Mutations in a minibinder against a Treponema protein

The target was the putative Se/S carrier protein-like domain-containing protein from Treponema.

Target sequence: MKNYYVFLPDSKTALKLYGLIKKEGIKCTMAPTPREAEACCGVSILYYDFSDTDKIKEIIEEEGIKISKFWESEKIFNPERNKFC

Starting minibinder: QRRRFLSDELRAKFKAEVKYILSRRYARRRGGGGAEEEEELIREMADDALEEAEEMPPEEQEYYFEEIIRMIAAL

A model of the two together, with the target as the first chain:
């Protein structure tokens, strides 16, 4: 299971993109950039479904939103693999 | 060692911090429009962050919430 990120230059830009993504009904949240990415600015949108990537790119282009990059990671805390209860 | 538990104390602390930031923003936006939509987005994002935090170990939950609060405060 993977997490998908869009790295952004600041919180205002991230909130703007967040609002536009949510209007499309896409599950996402704001998040710090993952430590393993070593990004300098530290703000991102976290989303969960790769199939949403194309719509997010469309929004970014249509609205002229400045981004750093897209990024993905493995979700280390998969509950099915590490169930402890 | 993964847990899907978010303590009532940590959840309440995060919610209180968000509420505090929003109350300050409301006072700052006197006479302005548009800020109301931003505040609603912040509330919606806080709910999403609570849901994401349930996927994290407790020590990462505190760090995550601190970072979210910093991002909101910078708006």
């Amino acid at each position: 299971m993977k997490n998908y990120y869009v790295f952004l230059p600041d919180s205002k830009t991230a909130l703007k993109l967040y609002g536009l993504i949510k209007k499309e009904g896409i599950k996402c949240t704001m998040a710090p950039t993952p430590r393993e990415a070593e990004a300098c600015c530290g703000v991102s949108i976290l989303y969960y479904d790769f199939s949403d990537t194309d719509k997010i790119k469309e929004i970014i282009e249509e609205e002229g939103i400045k981004i750093s990059k897209f990024w993905e990671s493995e979700k280390i805390f998969n509950p099915e693999r590490n169930k402890f209860c | 060692q993964r847990r899907r538990f978010l303590s009532d104390e940590l959840r309440a602390k995060f919610k209180a911090e968000v509420k505090y930031i929003l109350s300050r923003r409301y006072a700052r936006r006197r006479g302005g429009g548009g800020a109301e939509e931003e505040e609603e987005l912040i509330r919606e994002m806080a709910d999403d962050a609570l849901e994401e935090a349930e996927e994290m170990p407790p020590e990462e939950q505190e760090y995550y919430f601190e970072e979210i609060i910093r991002m909101i405060a910078a708006l």

All structures and binding outcomes described here were predicted by computation, and none was measured.

Step 1. Glu60Asn/Tyr64Val altered binder helix 3, where Glu60 grazed target Arg35 and Tyr64 lay against target Ala31 and Pro32, hydrogen-bonding to the Met30 backbone. Grafting the pair onto the parent sequence left its predicted grip about the same, so neither was kept. Asn60 made no stable contact, and Val64 retained only Pro32. The binder shifted and found contacts elsewhere, including Ile68 on target Ala31, which may have compensated.

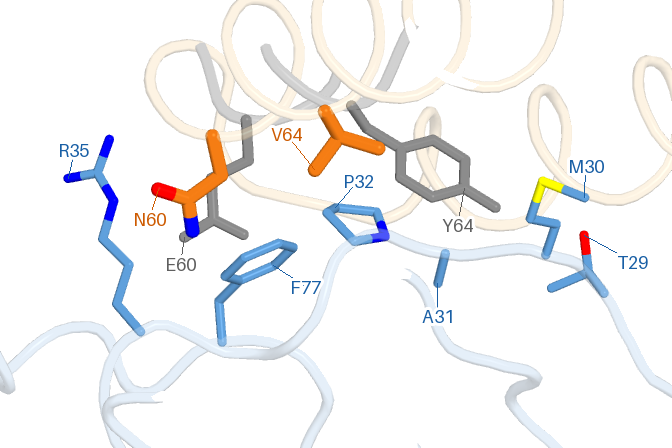
Tyr64Val and Glu60Asn with target Met30, Ala31, Pro32 and Arg35, showing old side chains in gray, new ones in orange and target residues in blue. Dashes in these pictures mark polar contacts in a single prediction; the discussion ignores those that don't recur across predictions.

Step 2. Glu44Arg/Glu51Asn/Glu52Ile/Tyr63Thr fell mainly on helix 2. Glu44 and Glu51 had formed salt bridges with target Lys22 and Lys27, Glu52 had met target Leu46 and Tyr48, and Tyr63 had skimmed target Pro32 and Arg35. The mutations made predicted binding weaker. Both bridges disappeared, as did one from binder Glu55 to target Lys75, and Ile52 touched only target Thr29. Removing several acids opposite a lysine-rich surface may have been costly in aggregate.

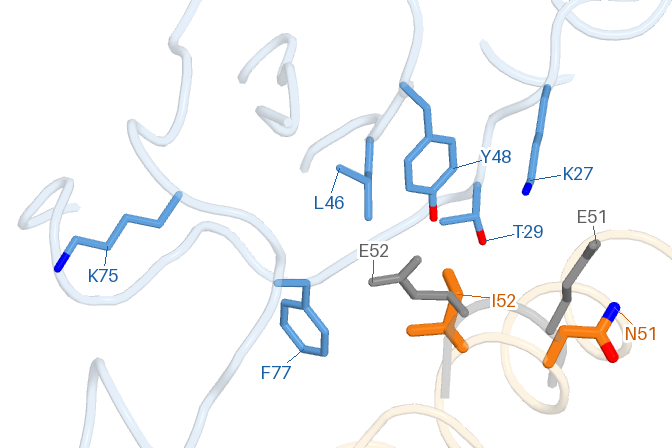
Glu52Ile and Glu51Asn with target Lys27, Thr29, Leu46 and Tyr48.

Step 3. Arg4Ala/Leu75Ile changed a loop arginine with no lasting contact and the terminal leucine, which rested on target Ser11, Lys12 and Leu15. Carrying both, the binder was predicted to be little different from the parent sequence. Ile75 lost Lys12 but held Ser11 and Leu15, suggesting that either aliphatic side chain could cover this patch.

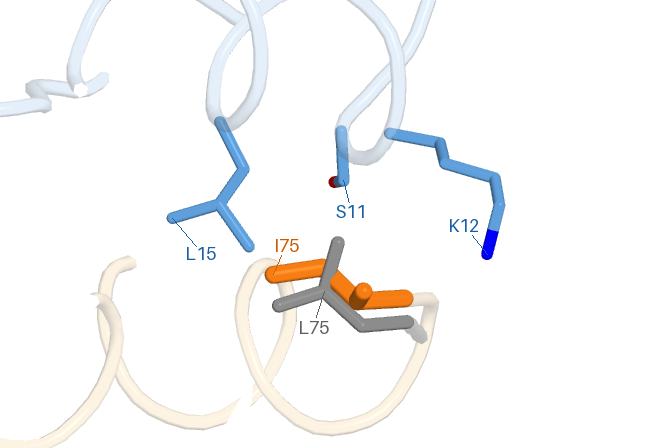
Leu75Ile with target Ser11, Lys12 and Leu15.

Step 4. Arg2Glu/Glu38Arg reversed the charges of residues lying against target Phe77 and Leu15, respectively. On evaluation, this variant was expected to bind about as strongly as the parent sequence. Glu2 let go of Phe77 and Arg38 only brushed Leu15, so both original contacts were probably peripheral.

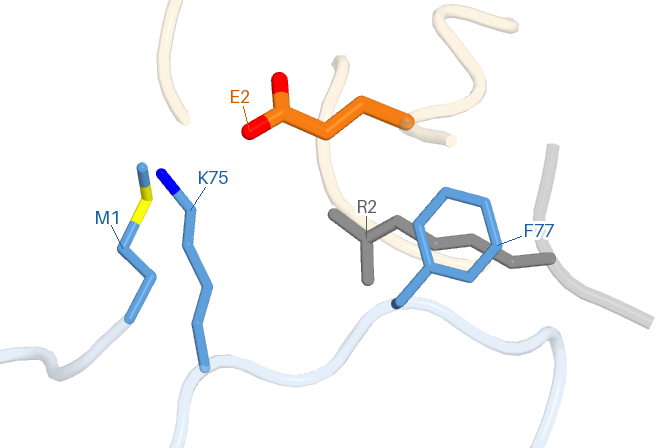
Arg2Glu with target Met1, Lys75 and Phe77, the old binder superimposed on the new pose.

Step 5. Leu41Ile changed a helix 2 residue seated against target Leu15, Tyr18 and Gly19. With this mutation in place, the parent sequence was roughly matched in predicted binding. Ile41 kept the same partners, and the largely nonpolar site apparently accepted different branching at the same size.

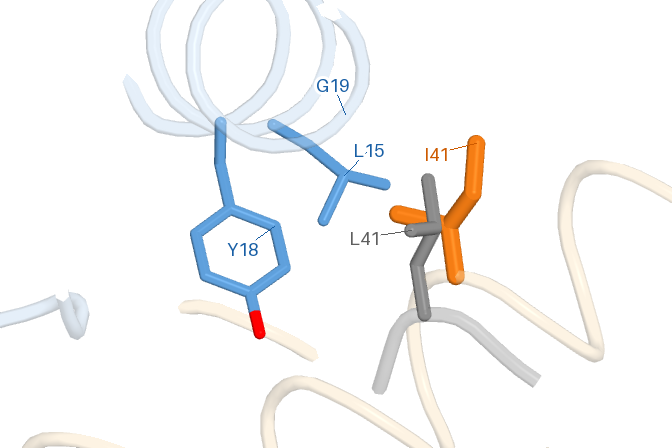
Leu41Ile with target Leu15, Tyr18 and Gly19.

Step 6. Leu41Arg/Tyr63Phe/Tyr64Phe/Met71Phe replaced that leucine, the two tyrosines near target Pro32, and a methionine nestled among target Met30, Ala31, Pro32 and Val43. Adding the set loosened the modelled grip. Arg41 kept the leucine's partners, while Phe64 lost the tyrosine's hydrogen bond. Phe71 left Ala31 and Pro32 for target Ala14 and Leu15, and its backbone bond to target Ser11 disappeared. A charge on a nonpolar patch or a rigid ring replacing flexible methionine could have been responsible.

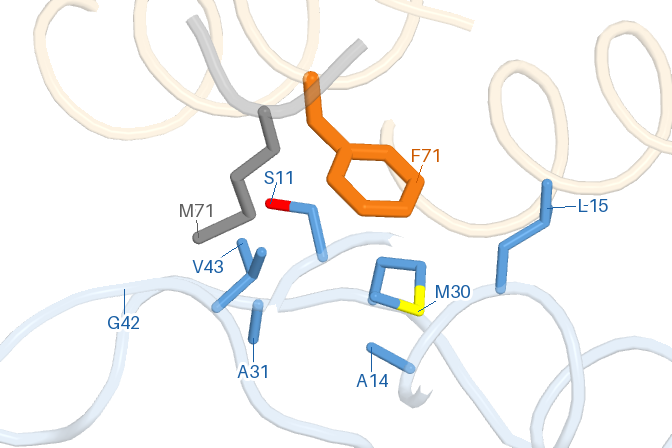
Met71Phe with target Ser11, Ala14, Leu15, Met30 and Val43.

Step 7. Arg2Ile/Leu41Ile/Glu51Asp/Glu67Gln involved residues touching the target at Phe77, the Leu15 patch, Lys27 and Pro32, respectively. The mutations made little difference to computed binding. Ile41 and Gln67 preserved their packing, whereas Ile2 and the shorter Asp51 had no regular partner. The Lys27 salt bridge was perhaps dispensable, or offset by a new one between binder Glu37 and target Lys23.

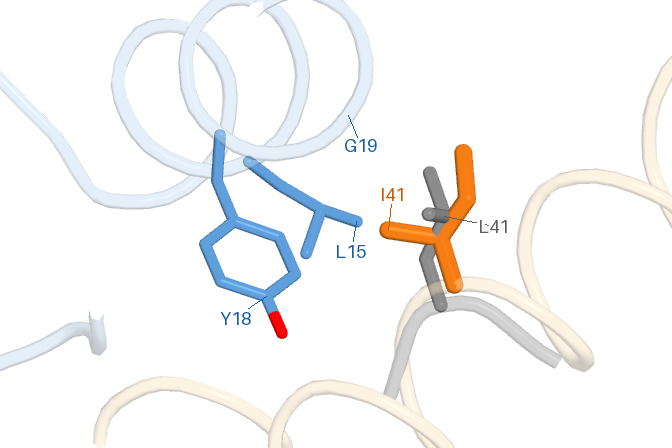
Leu41Ile beside target Leu15, Tyr18 and Gly19.

Step 8. Arg2Pro/Glu52Tyr replaced the arginine on target Phe77 and the glutamate that lay against target Leu46 and hydrogen-bonded to target Tyr48. Carrying these, the binder was predicted to bind more strongly, and it became the parent sequence. Pro2 made no stable contact. Tyr52 gave up the hydrogen bond but spanned target Thr29, Leu46 and Phe77, and binder Met56 also reached Phe77. An aromatic ring plausibly suited this hydrophobic surface better than a carboxylate, although neither mutation was tested alone.

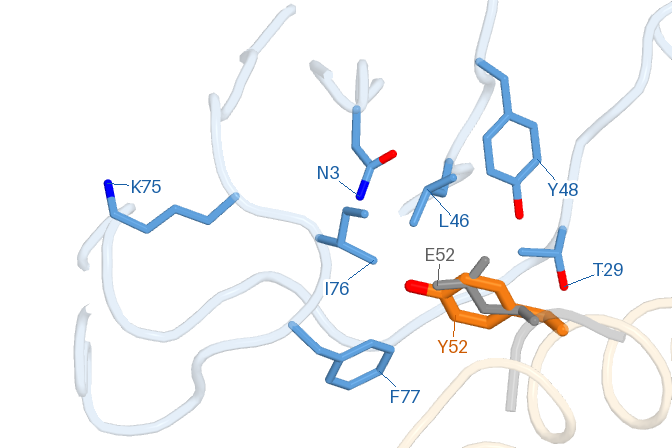
Glu52Tyr with target Thr29, Leu46, Tyr48 and Phe77.

Step 9. Glu44Ile/Tyr64Leu/Ile68Asn/Leu75Tyr changed the acid paired with target Lys22, two residues contacting target Met30, and the leucine on target Ser11, Lys12 and Leu15. When evaluated, the variant was predicted to bind more weakly than the parent sequence. Ile44 touched Lys22 without a salt bridge, Leu64 scarcely reached the target, and Tyr75 kept only Leu15. Asn68 hydrogen-bonded to the Met30 backbone, but this apparently did not repay the lost packing.

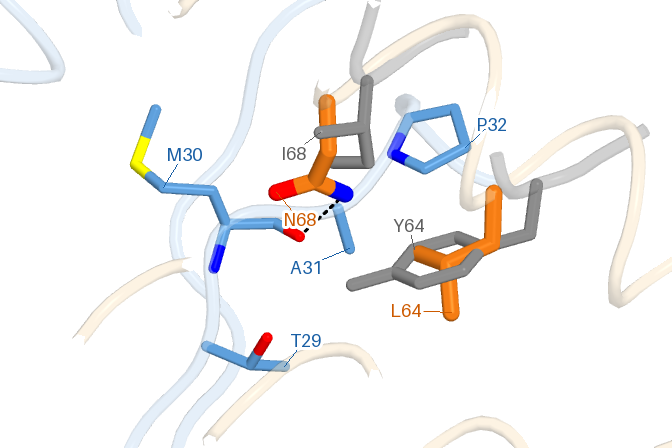
Tyr64Leu and Ile68Asn with target Thr29, Met30, Ala31 and Pro32.

Step 10. Ala49Arg/Glu51Trp/Tyr52Glu/Glu60Ile altered two residues lightly touching target Thr29 and Lys27 and two resting on target Phe77. Against this variant, the parent sequence was by far the better predicted binder. The variant adopted a different pose, in which none of the new residues held a contact. Since the starting design had accommodated Glu52, that reversion seemed an incomplete explanation, and bulk at position 49 may have contributed.

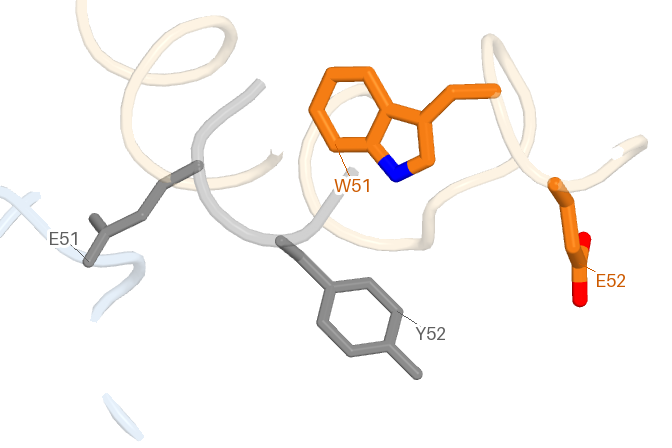
Tyr52Glu and Glu51Trp, with the old binder superimposed on the new pose.

Step 11. Leu41Trp/Met45Ile/Met56Ile/Tyr64Trp changed the leucine on the target's Leu15 patch, one methionine on target Tyr18 and Met30, another on target Phe77, and the tyrosine along target Thr29 to Pro32. Grafting them in greatly loosened the predicted grip. Trp41 and Ile45 retained their packing partners, but Trp64 kept only target Ala31, and both Ile56 and binder Tyr52 were parted from Phe77. The two large rings may have prevented the helices from seating closely, though the isoleucines could have shared the blame.

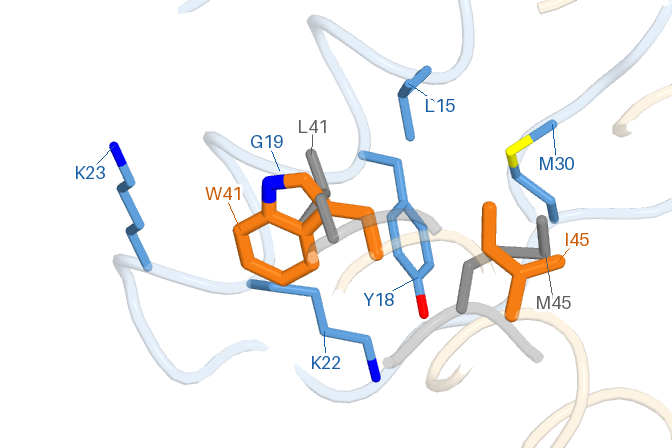
Leu41Trp and Met45Ile with target Leu15, Tyr18, Lys22 and Met30.

Step 12. Tyr63Arg/Tyr64Phe replaced one tyrosine with no regular partner and another that hydrogen-bonded to target Thr29 and the Met30 backbone. The pair made predicted binding essentially no different and was not kept. Arg63 remained free, and Phe64 lay on target Ala31 and Pro32 without the hydrogen bonds, suggesting that the hydroxyl had added little.

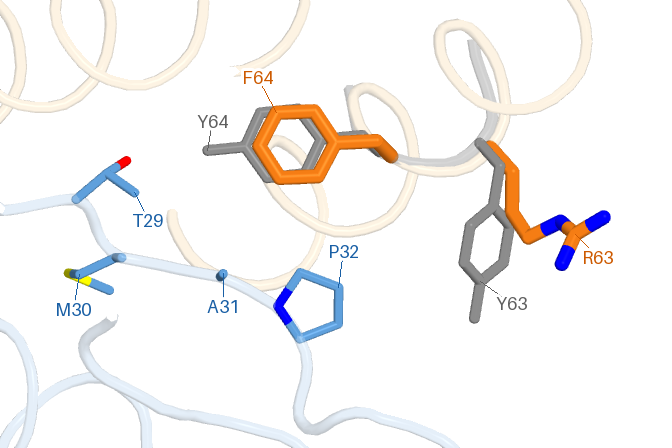
Tyr64Phe and Tyr63Arg with target Thr29, Met30, Ala31 and Pro32.

Step 13. Glu44Gln/Glu60Asp neutralized the acid bridging to target Lys22 and shortened the one on target Phe77. Carrying both, the binder was expected to be about as strong as the parent sequence. Gln44 lost the bridge but kept a backbone hydrogen bond to target Tyr18, while Asp60 only skimmed target Phe77 and Pro79. Surface salt bridges compete with water, which may explain why this one was expendable.

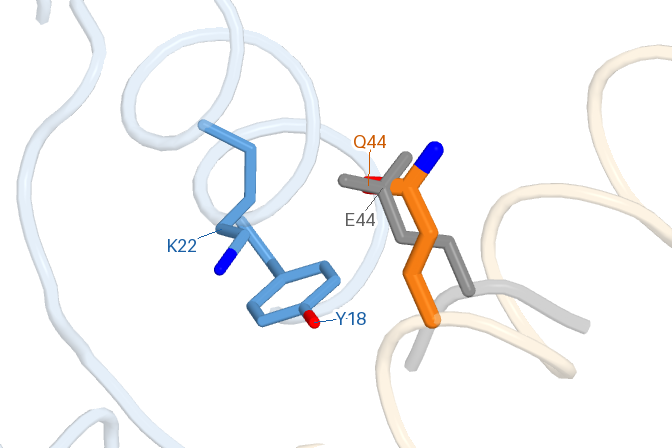
Glu44Gln with target Tyr18 and Lys22.

Step 14. Glu38Asn/Leu41Phe/Asp48Asn/Ala49Tyr ran along helix 2. Glu38 and Ala49 had grazed target Leu15 and Thr29, Leu41 had covered the Leu15 patch, and Asp48 had made a hydrogen bond to target Tyr18 and a salt bridge with target Lys22. Evaluation predicted far weaker binding than for the parent sequence. The variant could not be placed reliably on the target, so contacts offered no explanation. Crowding at positions 41 and 49 and loss of the Asp48 charge were possible causes.

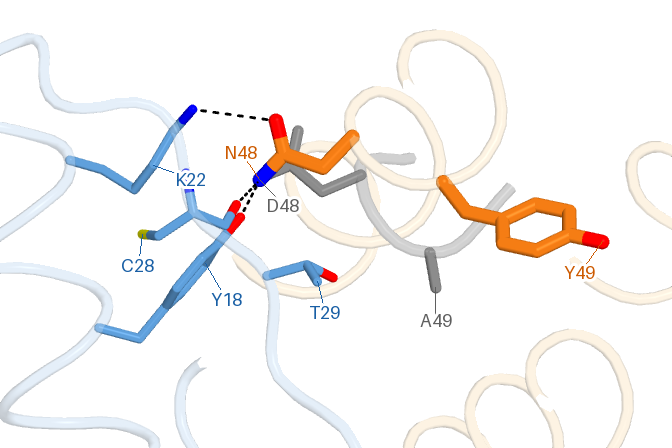
Asp48Asn and Ala49Tyr with target Tyr18, Lys22, Cys28 and Thr29.

Step 15. Tyr64Phe alone removed the hydroxyl from the residue bonded to target Thr29 and Met30. With this mutation, the parent sequence was approximately equalled in computed binding and stayed in place. Phe64 still covered target Ala31 and Pro32, supporting the inference that the hydrogen bonds brought little net benefit.

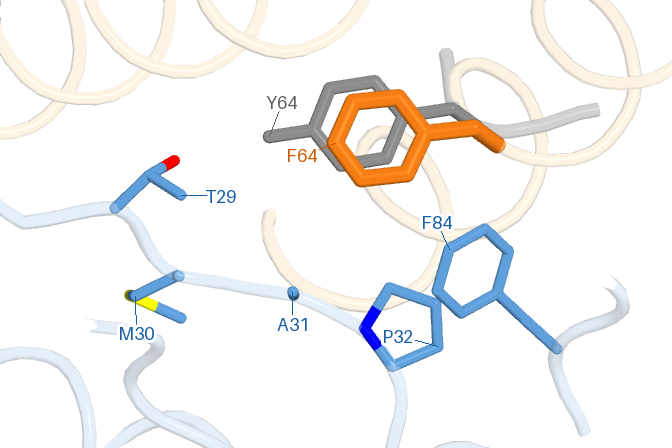
Tyr64Phe with target Thr29, Met30, Ala31 and Pro32.

Step 16. Gln1Gly/Met45Ala/Tyr63Arg/Tyr64Phe combined the pair from step 12 with mutations of the unengaged first residue and the methionine on target Tyr18 and Met30. Grafting on all four improved the predicted grip, and the variant became the parent sequence. Ala45 lost Met30 but kept its packing and backbone hydrogen bond with Tyr18, while Phe64 touched only target Pro32. Because the pair alone had been neutral, the gain seemed to require Gly1, Ala45 or both. A smaller residue 45 may have eased the seating of helix 2, although no new contact showed this.

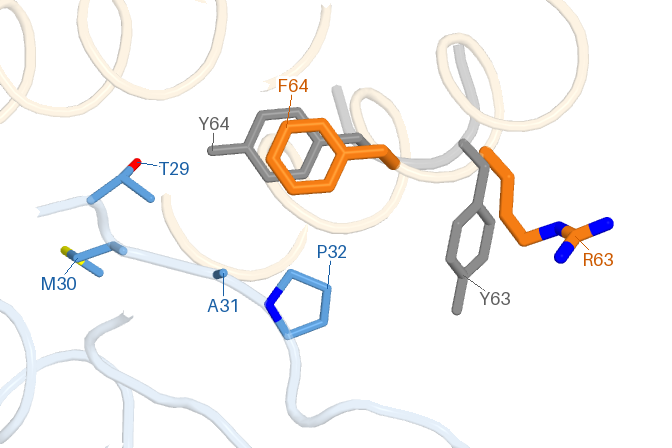
Tyr64Phe and Tyr63Arg beside target Thr29, Met30, Ala31 and Pro32.

Step 17. Arg4Tyr changed a loop residue that had no persistent contact with the target. It made predicted binding stronger and was carried into the parent sequence. Tyr4 had no persistent partner either, so the contacts did not explain the gain.

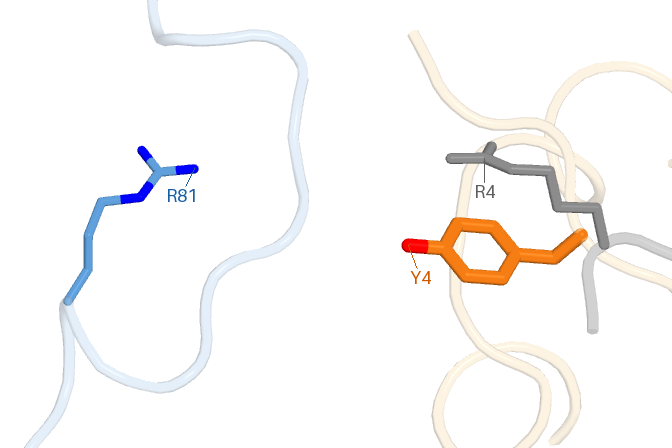
Arg4Tyr with target Arg81.

Step 18. Phe64His replaced the ring resting on target Pro32 with a smaller, polar one. Carrying it, the binder was predicted to be much like the parent sequence, which was retained. His64 touched target Ala31 instead, while binder Tyr52 regained target Thr29 and binder Glu55 hydrogen-bonded to target Tyr48. Position 64 appeared to tolerate several rings of moderate size.

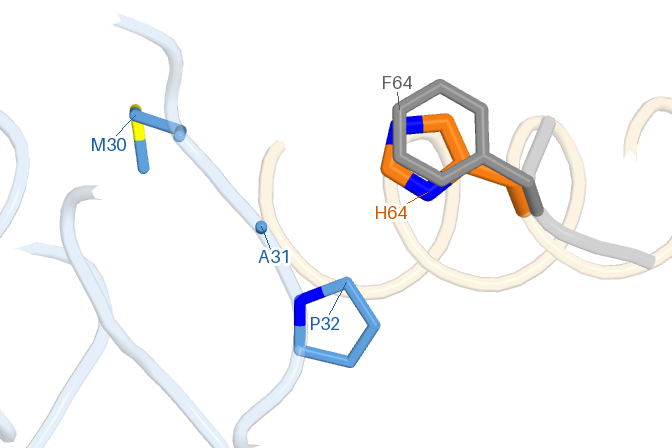
Phe64His with target Met30, Ala31 and Pro32.

The best design came from step 17. It carried Gln1Gly/Arg2Pro/Arg4Tyr/Met45Ala/Glu52Tyr/Tyr63Arg/Tyr64Phe and was predicted to bind far better than the starting minibinder.

Final sequence: GPRYFLSDELRAKFKAEVKYILSRRYARRRGGGGAEEEEELIREAADDALEYAEEMPPEEQERFFEEIIRMIAAL

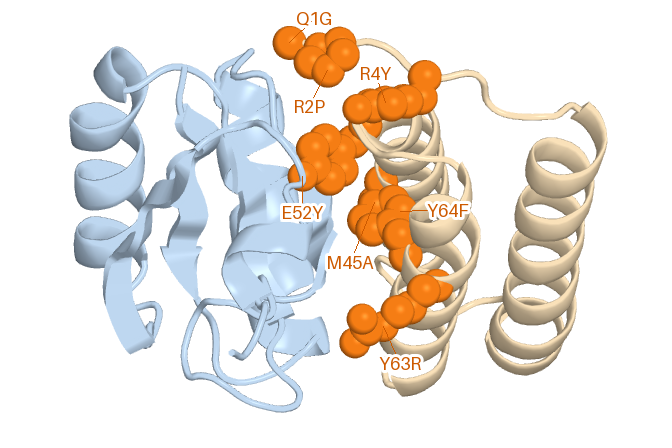
The final complex, with the target in pale blue, the binder in pale orange and side chains that differ from the start as orange spheres.

On binder helix 2, the predictions favored leucine or isoleucine at position 41 against target Leu15, Tyr18 and Gly19, and alanine at 45 against Tyr18. The best design also kept Asp48 paired with target Tyr18 and Lys22, and a small residue at 49. Tyrosine was favored at 52, beside target Leu46 and Tyr48, while binder Met56, Pro57 and Glu60 covered target Phe77.

Along helix 3 and the terminus, the favored arrangement was a moderate ring at 64 near target Ala31 and Pro32 (although valine was tolerated), methionine at 71 among target Met30, Pro32 and Val43, and leucine or isoleucine at 75 on target Ser11 and Leu15. Binder Tyr4 helped for no evident reason, whereas the hydroxyl at 64 and the individual salt bridges from 44 and 51 appeared optional.

The predictions disfavored combinations that put large side chains at binder positions 41 or 49, tryptophan at 64, or rings at 71 or 75, as well as those that thinned the packing of helix 3 or removed several acids from helix 2. Most of these preferences came from grouped mutations, so their assignment to single positions remained an inference.